The target is Sentrin-specific protease 1 from Schizaphis graminum.

Target sequence: MKNVFAYDKLIIPTLLKGNHWTFTAVNIKSRSITLYDSLKSSFYEDQIHLLVEFLNEAYNKYEKPDVEQKLQWILNFGDSPLQYNTYDCGVFTCTNAKHVLLEKPLYYTQEDAPLLRHRITYEVLHNILLPTPDSP

Starting nanobody, numbered sequentially along the chain like the target: EVQLLESGGGLVQPGGSLRLSCAASGRITAGDDMAWFRQAPGKERELVSEITSDGNINYADSVKGRFTISRDNSKNTLYLQMNSLKPEDTAVYYCNALLEGPGYTWIYWGQGTLVTVSS

Computed backbone of the complex, before any changes:
């Protein structure tokens, strides 16, 4: 396992309740954890507990501080566009992750989902990333 | 579903008063660490006032003596009484709550309520 604290950010796809995709962004430097959930679900407690335990264990294992530390993480929800149906969570999750990694704003809506699905399909088939605008 | 819902914003003349409310629901209670922030156009969001779970109250220097934060735990509501309003108080006001967990702190925000102070 690599030292995750050598990275700036971690992107962690998360399947809630076995049927809803979201993702979690960890900013290593700022000790922040942002949840991007297009449905604004409320079932995060177990997954957050496990993630925080993992991060604390990884810190002490790989950064080897003089005194074992329990880091304090700041959790918030990202400004994901809202999903109005039951089947587009994958589109929202992929789009949110791409924009967060490229530091681009999340200026899209449910009405864009068919186009975004088409763009994601193209990106996967061709192993590329299409451009993302800085503004709407 | 966790929500913070602000109300009470509006247009008021300099020297006037407004009372903001923030109704909390879900896992958030008014007894948690709660605060008011504001964001004026083109500026960063800034702390206005906070009240901690143990009852400590803090104010930004710019609002001391004019603003009063309070809460009513039976109504699960945070308040901000704003008196002697000035044009520089114009901003969107956001309710904020912090929920502590083991090794982490959740930060929750409301959607904001606009306060405009203009003659």

Every structure and binding effect described here is a computed prediction, not a measurement.

## Design 1: Trp106

W106V was predicted to stabilize the complex, and became the current lead. In the binder's CDR3 loop, Trp106 had rested against target Leu35, Leu75 and Phe77. Valine kept the last two and traded Leu35 for Tyr44, while binder Pro102 gained contact with target His49. A compact, β-branched side chain may suit this hydrophobic patch because it favors the extended backbone with which its neighbors paired to the target's strand.

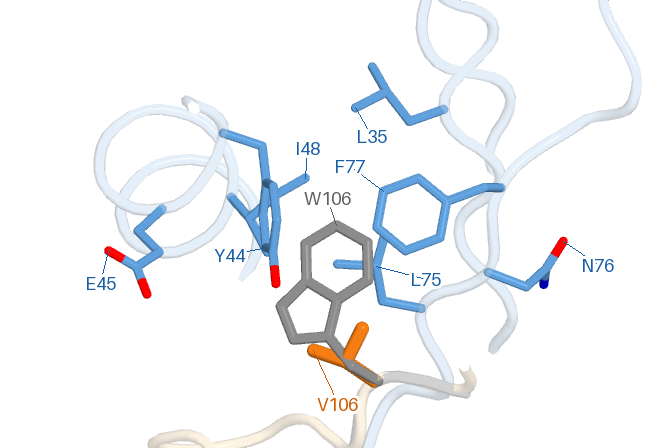
W106V beside target Leu35, Tyr44, Leu75 and Phe77, with the old side chain in gray, the new one in orange and target residues in blue. The close-ups each come from a single predicted structure, whose polar contacts are dashed; the text goes by what most predictions agree on, which may be fewer bonds.

## Design 2: Tyr104

Carrying Y104A, the binder was predicted to bind far worse than the current lead. Its Tyr104 had lain against target Ile48, Val52 and Trp73, with a backbone hydrogen bond to Gln72. With alanine, the binder could not be placed reliably, suggesting that the ring anchored CDR3 between the target's helix and strand.

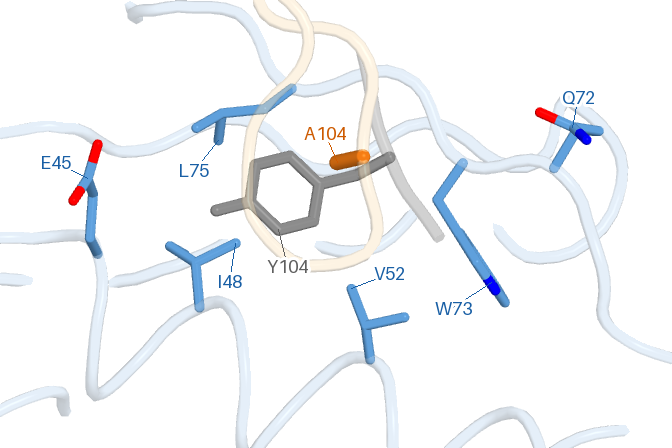
Y104A with target Ile48, Val52, Gln72 and Trp73.

## Design 3: Val106

V106L was expected to weaken binding sharply. Leucine still touched target Leu75 and Phe77 but lost Tyr44, and new contacts from binder Tyr104 to target His49, including a hydrogen bond, did not compensate. Since valine outperformed both leucine and tryptophan, size and shape probably mattered beyond hydrophobicity.

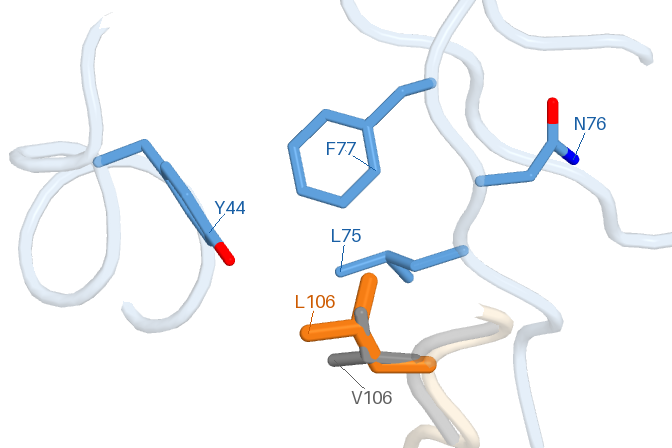
V106L with target Tyr44, Leu75 and Phe77.

## Design 4: Thr105

T105E left the modelled complex about as stable as before. Like the binder's threonine, glutamate hydrogen-bonded to target Gln72 and paired through its backbone with Trp73 and Leu75. Binder Pro102 and Tyr104 made new contacts with target His49, while Gly103 lost its backbone bond to target Trp73 and Arg27 its nonpolar contact with target Glu45. Position 105 seemed to contribute mainly through its backbone, and threonine stayed.

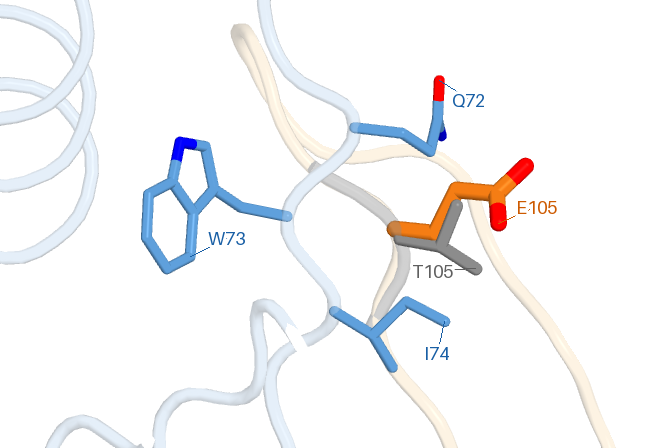
T105E with target Gln72, Trp73 and Ile74.

## Design 5: Gly103

With G103F, the binder was predicted to bind much like the current lead, and the swap was not kept. Phenylalanine gave up glycine's backbone bond to target Trp73 and leaned on His49. Binder Pro102 exchanged target His49 for a backbone bond to Lys70, while binder Thr105 lost its bond to target Gln72 and Arg27 its nonpolar contact with target Glu45. Gains and losses apparently balanced.

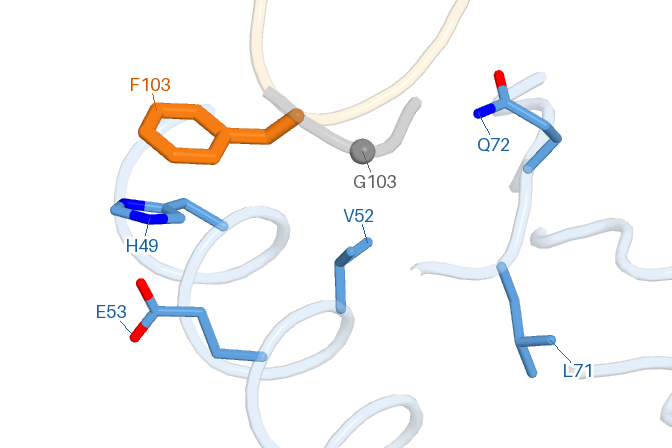
G103F with target His49, Val52 and Glu53.

## Design 6: Leu99

L99V was expected to leave binding essentially as it was. Neither leucine nor valine at this CDR3 position made lasting contact with the target, so a conservative swap had little to alter. Leucine was retained.

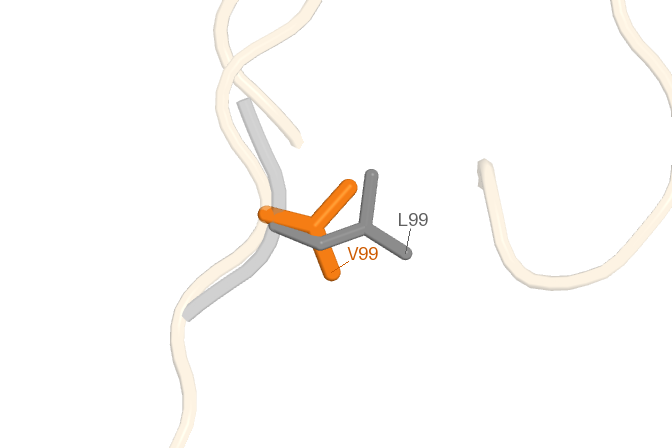
L99V, with no target residue near enough to be drawn.

## Design 7: Gly103

G103E stabilized the predicted complex and became the current lead. Glutamate replaced glycine's backbone bond to target Trp73 by both lying against His49 and hydrogen-bonding to it. The gain came despite the like charge of target Glu53 nearby, and despite the same lost contacts at binder Arg27, Pro102 and Thr105 seen with G103F. Phenylalanine had also reached His49 without benefit, so the hydrogen bond plausibly made the difference.

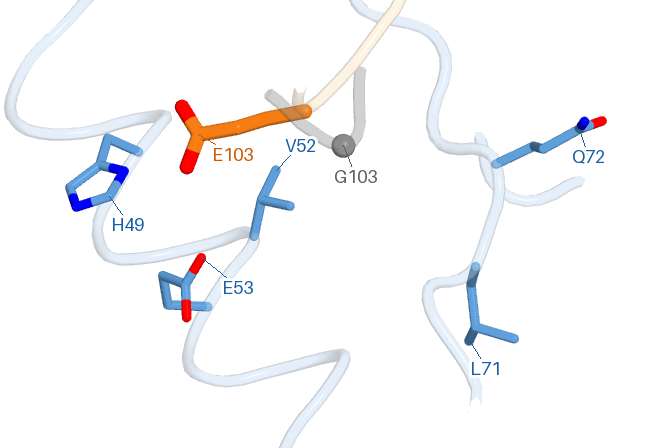
G103E with target His49, Val52 and Glu53.

## Design 8: Asn56 and Ile107

Carrying N56D+I107Q, the binder was predicted to bind better, and both swaps entered the current lead. Its position 56, in CDR2, had no persistent target contact before or after. In CDR3, Gln107 kept the backbone pairing with target Leu75 and exchanged isoleucine's contact with Ile74 for a hydrogen bond to Asn76. Binder Tyr108 lost a hydrogen bond to target Tyr44. The new bond to Asn76 was a plausible source of the gain, but neither swap was tested alone.

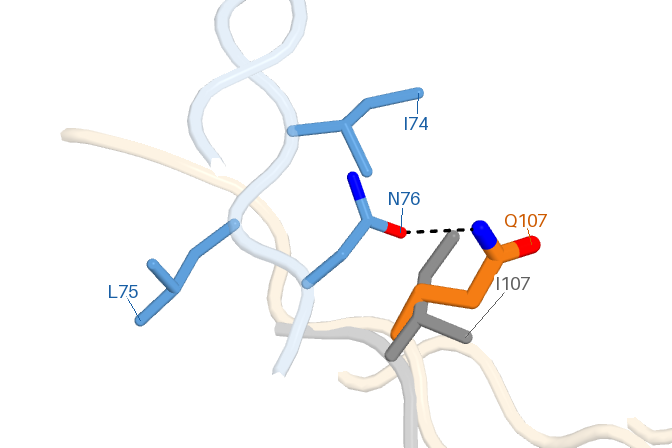
I107Q with target Ile74, Leu75 and Asn76.

## Design 9: Gln107

Q107D was expected to weaken binding. Aspartate preserved the backbone pairing with target Leu75 but lost the bond to Asn76 and sat against Ile74. Its shorter side chain may have fallen short of Asn76, leaving a charge beside a hydrophobic residue.

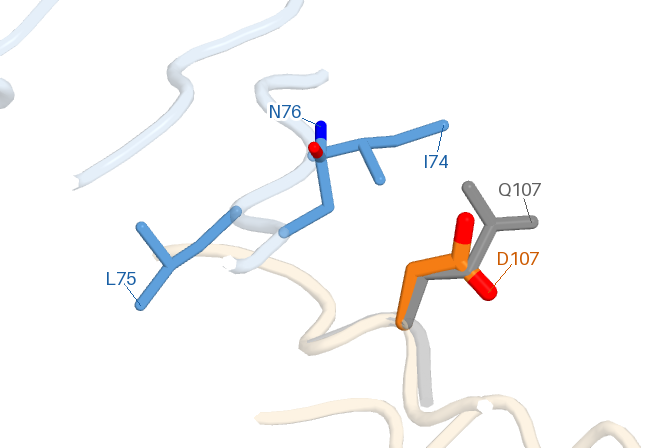
Q107D with target Ile74, Leu75 and Asn76.

## Design 10: Pro102 and Tyr104

P102D+Y104K was predicted to destabilize the complex severely. Binder Pro102 had made a backbone bond to target Lys70, and Tyr104 had covered target Ile48, Val52, Trp73 and Leu75. No dependable binding arrangement emerged for the variant. Replacing the ring with a charged chain could account for this, though the effect of losing proline could not be separated out.

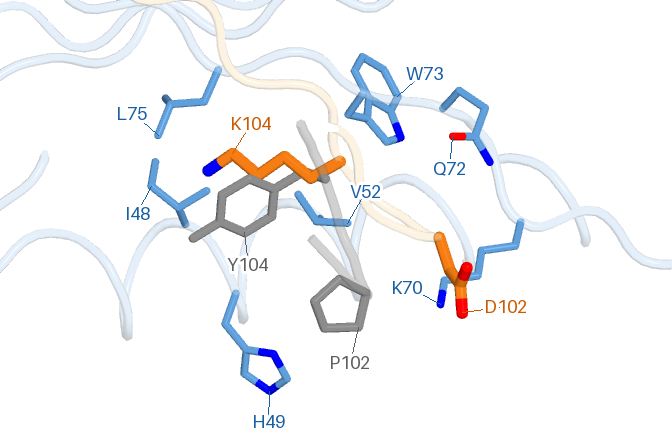
P102D+Y104K laid onto the earlier design's pose, with target Ile48, Val52, Lys70, Trp73 and Leu75.

## Design 11: Glu103 and Tyr104

With E103Q+Y104V, the binder was predicted to bind worse than the current lead. Its Gln103 left target His49, touched Val52 and restored the backbone bond to Trp73. Binder Val104 reached only target Val52, abandoning Ile48, Trp73 and Leu75. Binder Arg27 and Tyr108 gained hydrogen bonds to target Tyr44, and Pro102 moved its backbone bond from target Lys70 to Gln72. Reduced hydrophobic coverage was a likely cost, but the lost His49 bond may also have contributed.

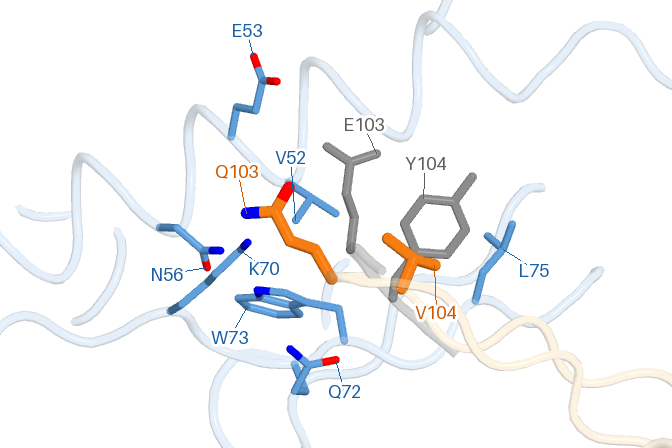
E103Q+Y104V with target Val52, Glu53, Trp73 and Leu75.

## Design 12: Gln107

Q107H was expected to weaken binding greatly. Like aspartate, histidine kept the backbone pairing with target Leu75, touched Ile74 and made no bond to Asn76. This supported a role for glutamine's flexible amide, although the contacts did not explain why histidine fared worse than aspartate.

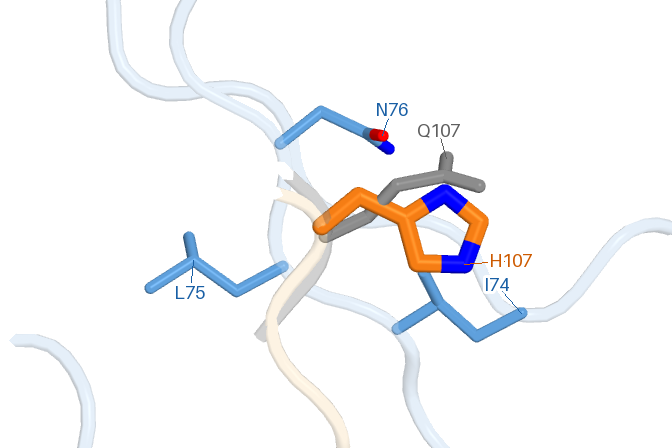
Q107H with target Ile74, Leu75 and Asn76.

## Design 13: Tyr104

Y104E strongly destabilized the predicted complex. With the ring gone from target Ile48, Val52, Trp73 and Leu75, the binder's position became uncertain. A carboxylate is costly to bury among such residues, and the alanine result suggested that losing the ring's bulk was damaging in itself.

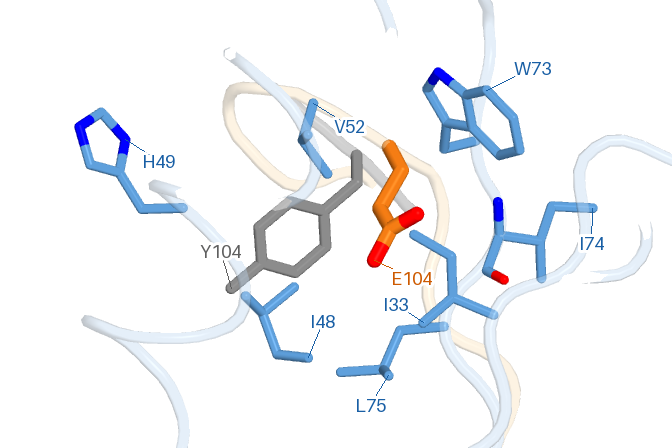
Y104E laid onto the earlier design's pose, with target Ile48, Val52, Trp73 and Leu75.

## Design 14: Arg27

Carrying R27I, the binder was predicted to bind about as well as the current lead, which stayed in place. Arg27, in the binder's CDR1, had formed a salt bridge with target Glu45, whereas isoleucine made no sustained contact. The bridge apparently added little, perhaps because water competed for both charges.

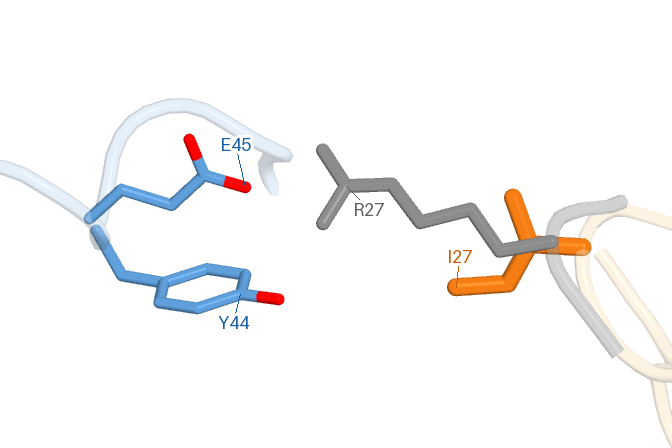
R27I with target Tyr44 and Glu45.

## Design 15: Arg27

R27K was expected to leave binding roughly unchanged. Lysine preserved the salt bridge with target Glu45. Keeping and removing the charge thus gave similar results, and arginine remained.

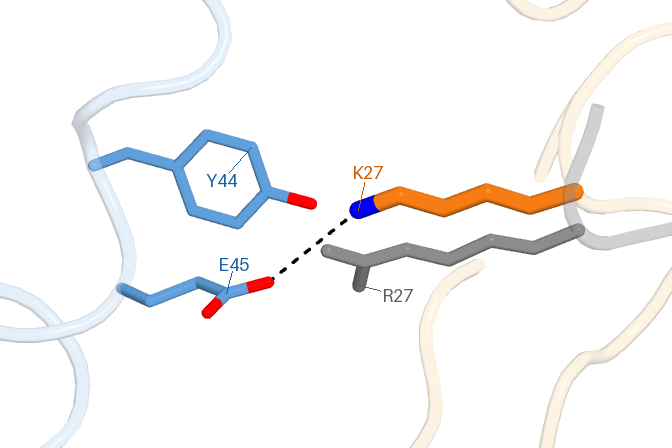
R27K with target Tyr44 and Glu45.

## The resulting binder

The best design overall was design 8, which carried W106V+G103E+N56D+I107Q. It was predicted to bind far better than the starting nanobody, with a confidently modelled interface.

Final sequence: EVQLLESGGGLVQPGGSLRLSCAASGRITAGDDMAWFRQAPGKERELVSEITSDGDINYADSVKGRFTISRDNSKNTLYLQMNSLKPEDTAVYYCNALLEGPEYTVQYWGQGTLVTVSS

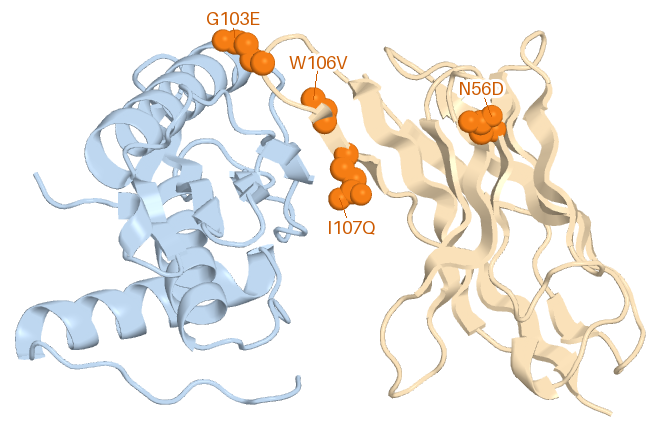
The final complex, with the target in pale blue, the binder in pale orange and the side chains that differ from the start as orange spheres.

## What the target wants

The predictions favored a CDR3 that paired with the target's strand, using the backbone of binder positions 105 and 107 against target Trp73 and Leu75. Binder position 104 needed a large hydrophobic surface, supplied by tyrosine, to cover target Ile48, Val52, Trp73 and Leu75. Position 106 did best with compact valine against target Leu75 and Phe77, with binder Tyr108 also resting on Phe77.

Around this core, the models preferred hydrogen-bonding side chains: glutamate at binder position 103 for target His49, and glutamine at 107 for target Asn76. Binder positions 27, 99 and 105 tolerated the swaps tried, and the value of binder Asp56 remained unresolved.

The predictions argued against small or charged residues at binder position 104, leucine or tryptophan at 106, and aspartate or histidine at 107.